Target, the RNase P modulator RnpM from Ezakiella (possibly a single domain of it): MTKTKKEVLRTCIVCRKQFLKEDLIRVVRTADSLVVVDNTGKINGRGAYISKNEDVINDKNLRFRIQNALKVKFSDEEFEKLLSDIKEGAMLE

Starting nanobody, numbered sequentially along the chain: QVQLQESGGGLVQPGGSLRLSCAASGSIIKNYQTGWYRQPPGKQREWVATITRRGYTAYADSVKGRFAISRDNAKNTVYLQMNDLKPEDTAVYYCNAYRGGHNSWGQGTQVTVSS

Computed backbone of the complex, before any changes:
Amino acid sequence: MTKTKKEVLRTCIVCRKQFLKEDLIRVVRTADSLVVVDNTGKINGRGAYISKNEDVINDKNLRFRIQNALKVKFSDEEFEKLLSDIKEGAMLE
Amino acid sequence: QVQLQESGGGLVQPGGSLRLSCAASGSIIKNYQTGWYRQPPGKQREWVATITRRGYTAYADSVKGRFAISRDNAKNTVYLQMNDLKPEDTAVYYCNAYRGGHNSWGQGTQVTVSS
């Protein structure tokens, strides 16, 4: 009888479906109220998960969903930089 | 893709300092989220510090205020300055680079803090 470890699932804040944690992008609000992409899963702060799906990442409501989930407001410049990092994290080789 | 080589480990007394280096080749390190992990004897690998593509730094609580991560883009190298070292900092330290959903790891460098 073969036993395997349970895979860790998280819910995407945009499409509200569950994915393997490794297939999601974690964004985290740091103590300084900056929002960064967190590939470690260990950066302290309130976190939210976004699927790597192009439709999700290009969703017109993405900014507001992140803002609501993390209780932050972005300047346009701050969101543009964050979105660039999210897209980079979603890119597959 | 990117290859990572750590250096700078060694034996140091408590309260001492070391600077670890992670030289990258095959790609430009500034395009990666990079960081340091460590594996203490008999324990699992644990996160230590991260520097993002945009330069934001974050640290595990156990090293905050004592360790500093930095990046020198001209040398294609990431550093970990470790000050006020303690016996519990003894571990193999690994450099990590993350991009496009993929992690790259170095071979590790041993740090031993002992009186």

All structures and outcomes here are computed, not measured, and each ranking reflects a predicted binding interface.

## Mutant 1: Lys30Ser

Lys30Ser, in the binder's CDR1, ranks about the same as the starting design. Neither the long, positively charged lysine nor the small, neutral serine keeps a steady contact with the target, which probably explains why the exchange matters so little. The starting design remains the best design so far.

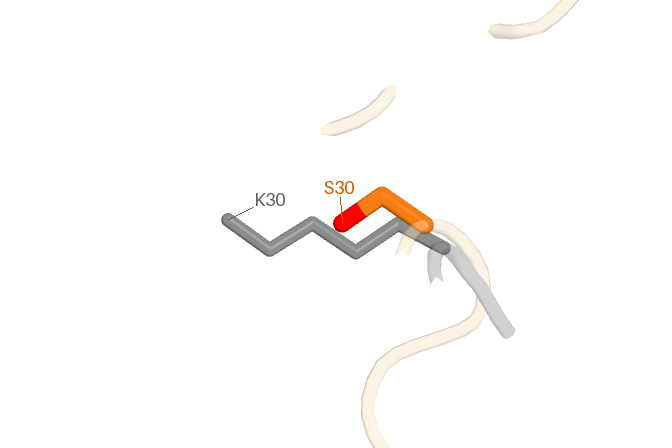
Lys30Ser has no target residue near enough to draw; in the close-ups the old side chain is gray, the new one orange and target residues blue. Each close-up shows one of several predicted models, with close polar atoms joined by dashes; the text goes by what most predictions agree on, which may be fewer bonds.

## Mutant 2: Arg53Gln

With Arg53Gln in CDR2, the ranking is essentially unchanged. The arginine forms a salt bridge with the target's Asp85 and rests against its Glu88, both in a helix. Glutamine, shorter and uncharged, only grazes them. Losing a salt bridge might be expected to hurt, but exposed charge pairs often give back much of their benefit in the cost of shedding water, and that may be the case here. Arg53 stays.

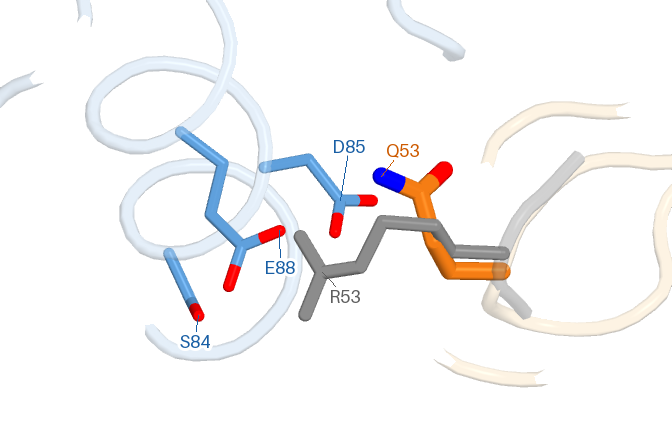
Arg53Gln is shown with the target's Ser84, Asp85 and Glu88.

## Mutant 3: Tyr98Asn and Gly100Ala

Two CDR3 substitutions, Tyr98Asn and Gly100Ala, together rank level with the starting design. Tyr98 lies against Asn39 in a target loop, and asparagine keeps that contact while adding a hydrogen bond to it. Gly100 skims the target's helical Glu88, Gly89, Met91 and Leu92, whereas alanine's methyl group settles against Met91. The binder's Thr50 also comes to touch the target's Thr40. These gains may be too small to count, or may offset the loss of the aromatic ring. Neither substitution is kept.

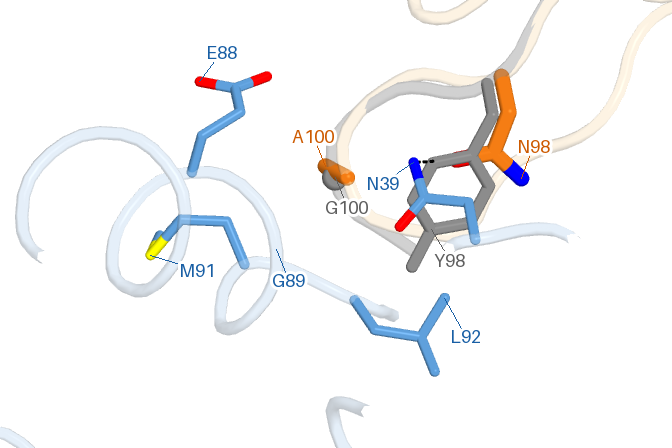
Tyr98Asn and Gly100Ala are shown with the target's Asn39, Glu88, Gly89, Met91 and Leu92.

## Mutant 4: Gly101Ser

Gly101Ser, also in CDR3, makes no real difference to the ranking. Glycine only brushes the target's Lys52, Gly89 and Met91, while serine forms a backbone-to-backbone hydrogen bond with Met91. The binder's Thr50 again meets the target's Thr40. However, binder Trp47 loses contact with target Ile43, and binder Asp61 loses its hydrogen bond to target Asn44. The gains and losses appear to cancel, and Gly101 is retained.

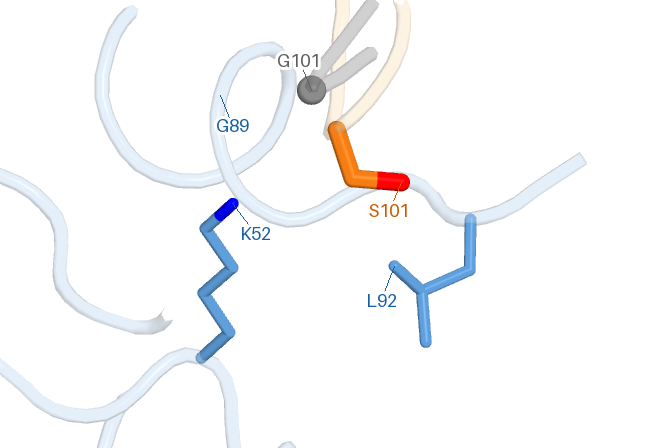
Gly101Ser is shown with the target's Lys52, Gly89 and Leu92.

## Mutant 5: Gln33Tyr and Gly100Ile

Pairing Gln33Tyr in CDR1 with Gly100Ile in CDR3 gives a mutant that ranks lower than the starting design. Its placement on the target is uncertain, so only the old contacts offer clues. Gln33 hydrogen-bonds to the backbone of the target's Val37 and Asn39, and to the Asn39 side chain. An amide can donate and accept hydrogen bonds in a compact space, an arrangement the bulkier tyrosine is unlikely to reproduce. Isoleucine might also crowd the target helix beside position 100, where the smaller alanine seems tolerated. Either could be responsible, and both are dropped.

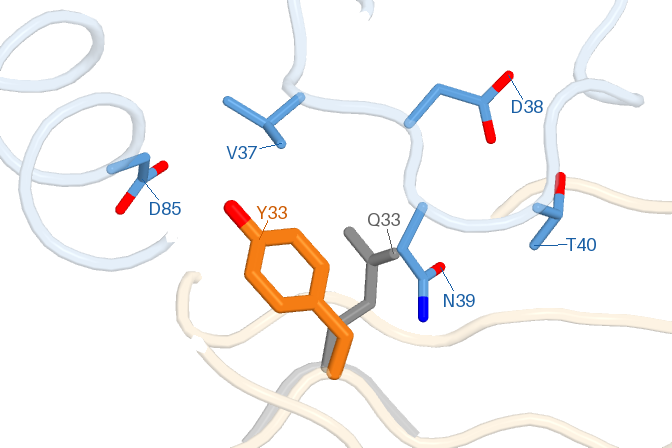
Gln33Tyr is shown with the target's Val37, Asp38, Asn39, Thr40 and Asp85, with the mutant laid onto the earlier design's pose.

## Mutant 6: Tyr56Glu and Arg99Ile

The combination of Tyr56Glu in CDR2 and Arg99Ile in CDR3 ranks far worse than the starting design. No reliable binding arrangement is predicted for it. Tyr56 covers the target's Thr30, Leu34 and Val36, a largely nonpolar strand surface that suits an aromatic ring much better than a carboxylate. Arg99 lies along the target's Glu88 and forms a salt bridge with it, which isoleucine cannot do. The mutant thus puts a charge at a greasy site and removes one at an acidic site, though the share of each in the drop is unknown. Neither is carried forward.

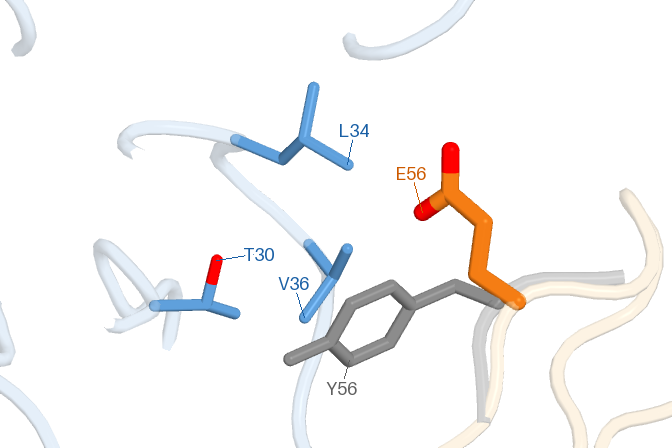
Tyr56Glu is shown with the target's Thr30, Leu34 and Val36, with the mutant laid onto the earlier design's pose.

## Mutant 7: Tyr98Ile and Asn103Asp

Tyr98Ile and Asn103Asp, both in CDR3, rank far lower than the starting design. The prediction cannot place this mutant with confidence. Before the change, Tyr98 leans on the target's Asn39 and Asn103 lightly touches it. Isoleucine offers neither a flat ring nor a polar group to that residue, and aspartate replaces a neutral amide with a negative charge that cannot donate a hydrogen bond. Disturbing the surroundings of Asn39 is a plausible cause, and both substitutions are discarded.

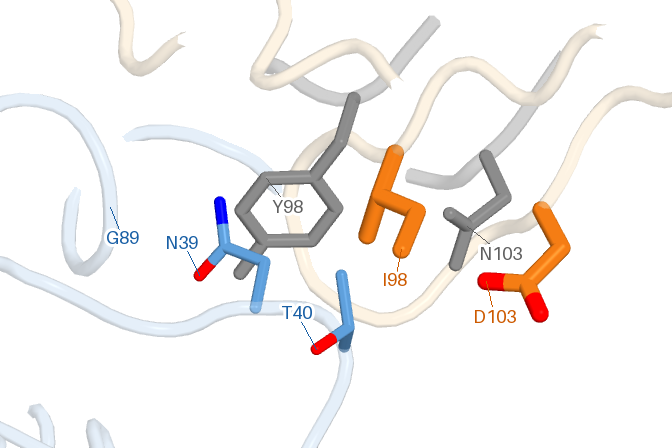
Tyr98Ile and Asn103Asp are shown with the target's Asn39, Thr40 and Gly89.

## Mutant 8: Tyr98Arg and Asn103Val

Changing the same CDR3 positions by Tyr98Arg and Asn103Val yields a mutant that ranks worse than the starting design. Again its position on the target is unresolved. Arginine brings a flexible, charged chain to where tyrosine meets the target's Asn39, and valine removes the polar group nearby. Because positions 98 and 103 change together in this mutant and the previous one, neither can be singled out. The starting design is still the best design so far.

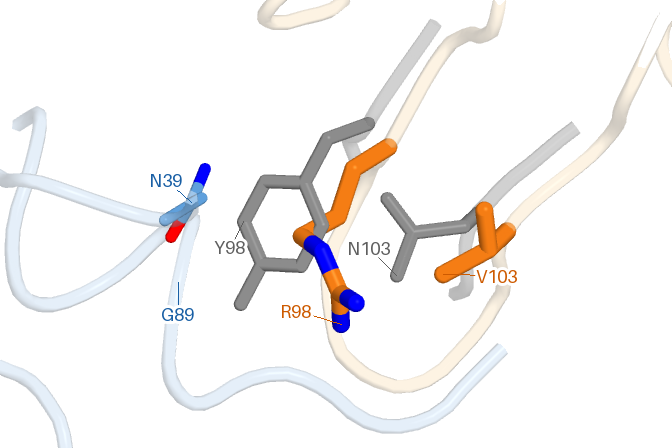
Tyr98Arg and Asn103Val are shown with the target's Asn39 and Gly89.

## Mutant 9: Tyr98Trp

On its own, Tyr98Trp ranks higher than the starting design. Where tyrosine rests only on the target's Asn39, tryptophan also reaches Val37 in a strand and Gly89 in a helix. Glycine has no side chain, so it leaves room for a broad ring to approach the helix backbone, and valine supplies a nonpolar surface. The larger indole probably fills this space more completely. This mutant becomes the best design so far.

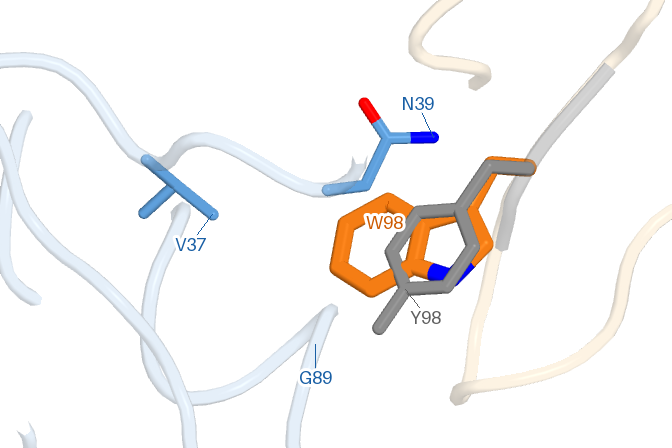
Tyr98Trp is shown with the target's Val37, Asn39 and Gly89.

## Mutant 10: Arg53Lys and Gly101Arg

Adding Arg53Lys in CDR2 and Gly101Arg in CDR3 produces a mutant that ranks better than the best design so far. Arg53 forms a salt bridge with the target's Asp85, and lysine pairs with Glu88 as well. At position 101, glycine's faint contact with the target's Glu88 and Gly89 gives way to an arginine lying against Met91, a nonpolar partner suited to the hydrocarbon part of its chain. Elsewhere, binder Ala58 gains contact with target Asp32, while binder Gln33 loses a hydrogen bond to target Asn39.

Better charge pairing and wider coverage of the helix could each contribute, although the level result for Arg53Gln cautions against crediting position 53 alone. Both substitutions are carried forward.

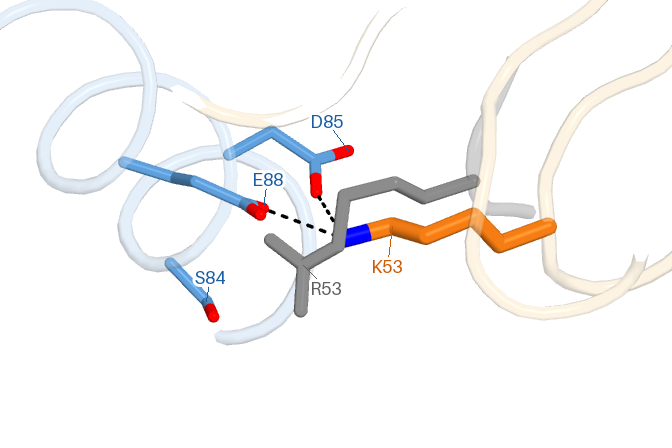
Arg53Lys is shown with the target's Ser84, Asp85 and Glu88.

## Mutant 11: Thr52Val

Thr52Val in CDR2 ties with the best design so far. Threonine sits at the edge of contact with the target's Leu34 and Val36, and the similarly shaped valine is just as marginal beside Val36 and Val37. The binder shifts on the target: its Gln33 gains a hydrogen bond to the backbone of target Asn39 and rests against that residue, and its Trp47 meets target Thr40. Meanwhile its framework Tyr37 loses a hydrogen bond to Thr40 and its contact with Thr40 and Lys42. The shift seems to trade contacts without net benefit, so Thr52 stays.

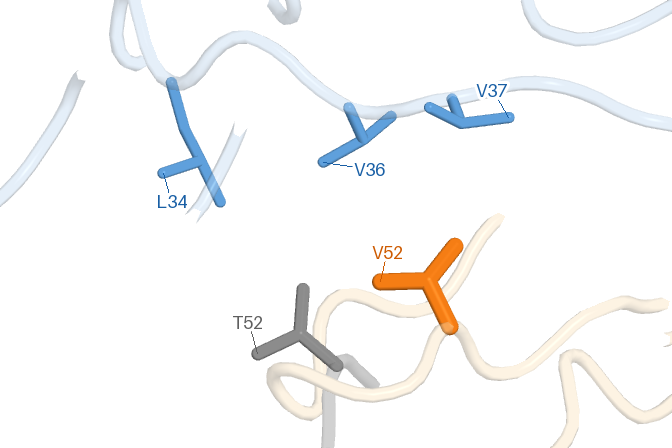
Thr52Val is shown with the target's Leu34, Val36 and Val37.

## Mutant 12: Arg54Tyr

Arg54Tyr, in CDR2, ranks higher than the best design so far. The arginine forms a salt bridge with the target's Asp85, but it also presses against the target's Lys81, bringing like charges together. Tyrosine gives up the salt bridge and keeps the Lys81 contact with a neutral ring, a good partner for lysine's long chain. The binder's Trp98 additionally comes to rest on Asp85. Relief of repulsion, together with that added contact, probably outweighs the lost charge pair. Tyr54 is kept.

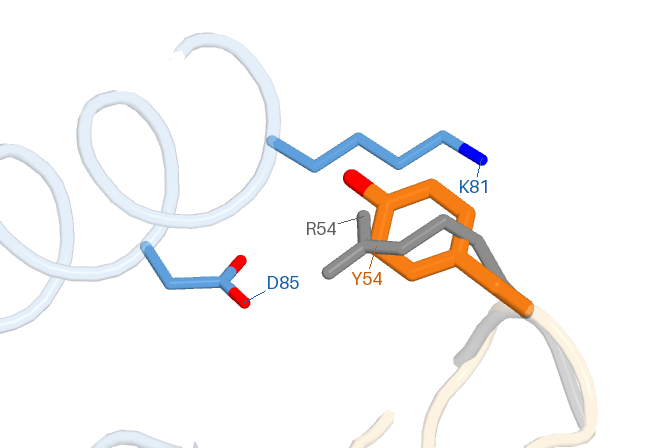
Arg54Tyr is shown with the target's Lys81 and Asp85.

## Mutant 13: Tyr54His and Trp98Tyr

With Tyr54His in CDR2 and the reversion Trp98Tyr in CDR3, the mutant ranks lower than the best design so far. Histidine still lies against the target's Lys81. Tyrosine at 98 holds on to the target's Val37 and Asn39 but loses tryptophan's reach to Asp85 and Gly89. Binder Ala58 also leaves target Leu34, and binder Asn96 loses its hydrogen bond to Asn39. The smaller ring at 98 is a likely cause, consistent with the isolated Tyr98Trp result, though histidine may contribute. Tyr54 and Trp98 remain.

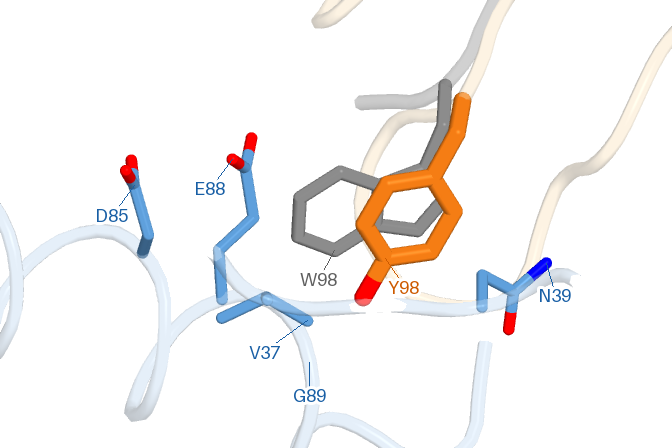
Trp98Tyr is shown with the target's Val37, Asn39, Asp85, Glu88 and Gly89.

## Mutant 14: Ala58Val and Trp98Tyr

When Ala58Val in CDR2 accompanies Trp98Tyr, the mutant ranks far worse than the best design so far. Position 98 again loses the target's Asp85 and Gly89. Ala58 fits against the target's Thr30, Asp32 and Leu34, whereas valine misses Asp32. The binder's Tyr59 loses its backbone hydrogen bond to Asp32, and its Trp47 parts from Thr30. The branched valine may hold this stretch of CDR2 away from the target loop, compounding the loss at 98, but it is not tested alone. Neither substitution is kept.

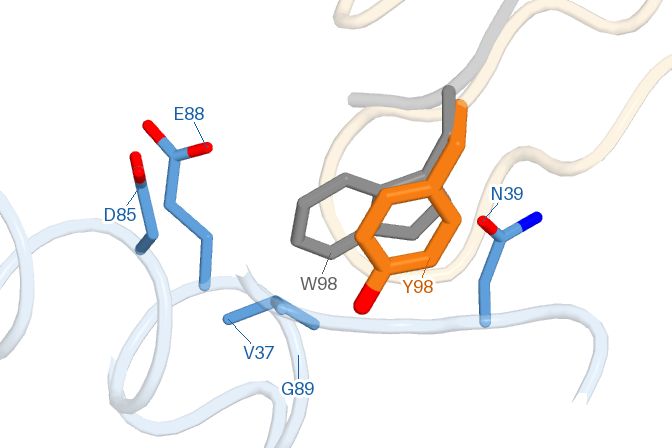
Trp98Tyr is shown with Val37, Asn39, Asp85, Glu88 and Gly89 of the target.

## Mutant 15: Arg99Lys

Arg99Lys in CDR3 leaves the ranking about where it is. Although Arg99 forms a salt bridge with the target's Glu88 in the starting design, it now only grazes that residue, and lysine does the same. Swapping positive side chains at so slight a contact would be expected to change little. Arg99 is retained.

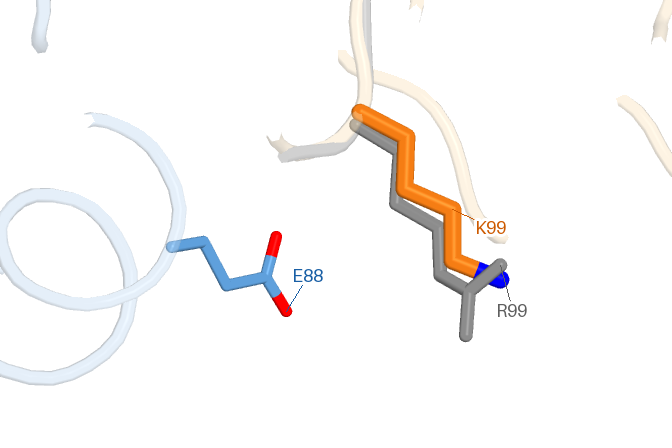
Arg99Lys is shown with the target's Glu88.

## Mutant 16: Thr50Met and Tyr59Arg

Thr50Met and Tyr59Arg, both in CDR2, rank better than the best design so far. Threonine hardly reaches the target's Ile43, while the longer, nonpolar methionine lies against the target's Val36. Arginine preserves tyrosine's backbone hydrogen bond to the target's Asp32 and adds a salt bridge to it, as the binder's Lys64 loses its own.

Binder Gln33 regains its hydrogen bond to target Asn39, and binder Gly100 makes a backbone hydrogen bond to target Glu88. In exchange, binder Trp47 and Ala58 lose contact with target Thr30 and Leu34, respectively. The new nonpolar contact and the closer pairing with Asp32 may both help, and both substitutions are kept.

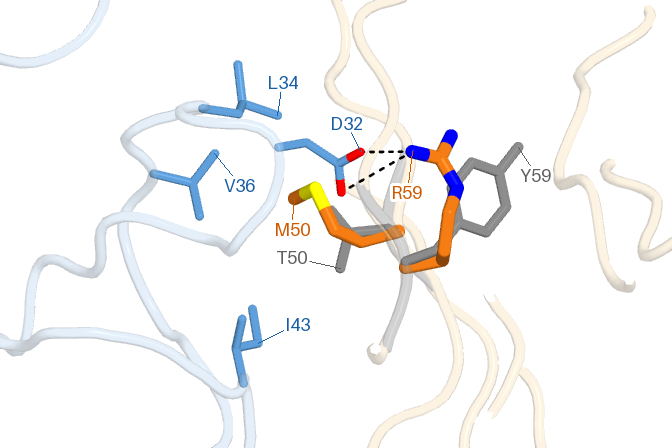
Thr50Met and Tyr59Arg are shown with the target's Asp32, Leu34, Val36 and Ile43.

## The final design

Mutant 16 is the best design overall and ranks far higher than the start, with a confidently predicted interface. It carries Thr50Met, Arg53Lys, Arg54Tyr, Tyr59Arg, Tyr98Trp and Gly101Arg.

Final sequence: QVQLQESGGGLVQPGGSLRLSCAASGSIIKNYQTGWYRQPPGKQREWVAMITKYGYTARADSVKGRFAISRDNAKNTVYLQMNDLKPEDTAVYYCNAWRGRHNSWGQGTQVTVSS

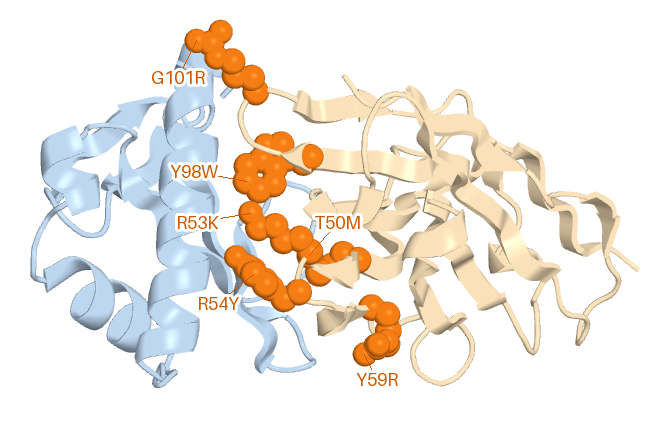
The whole final complex is shown with the target in pale blue, the binder in pale orange and the side chains that differ from the start as orange spheres.

## What the predictions favor on RnpM

The clearest preferences, each isolated by a single substitution, are at binder positions 98 and 54. The predictions favor tryptophan at 98, spanning the target's Val37, Asn39, Asp85 and Gly89, and a neutral tyrosine over arginine at 54, beside the target's Lys81.

Other preferences rest on paired substitutions. The target's acidic residues are matched by binder Lys53 at Asp85 and Glu88, and by binder Arg59 at Asp32. Binder Met50 and Tyr56 offer nonpolar surface to the target's Val36 and Leu34, while a small Ala58 fits against Thr30 and Asp32. Binder Arg101 finishes against the target's Leu92.

The final model also surrounds the target's Asn39 with hydrogen-bonding amides from binder Gln33, Asn96 and Asn103. The framework takes part too, with Tyr37, Arg45, Trp47 and Trp105 covering the target loop at Thr40, Lys42, Ile43 and Asn44.

The predictions argue against a smaller ring at binder position 98 and a positive charge next to the target's Lys81. Less certainly, since these changes come only in pairs, they disfavor added bulk at binder positions 33 and 58, a large branched residue at 100, an acid at 56 and loss of the amide at 103. The substitutions at the binder's peripheral positions 30 and 52, and lysine for arginine at 99, bring no predicted gain.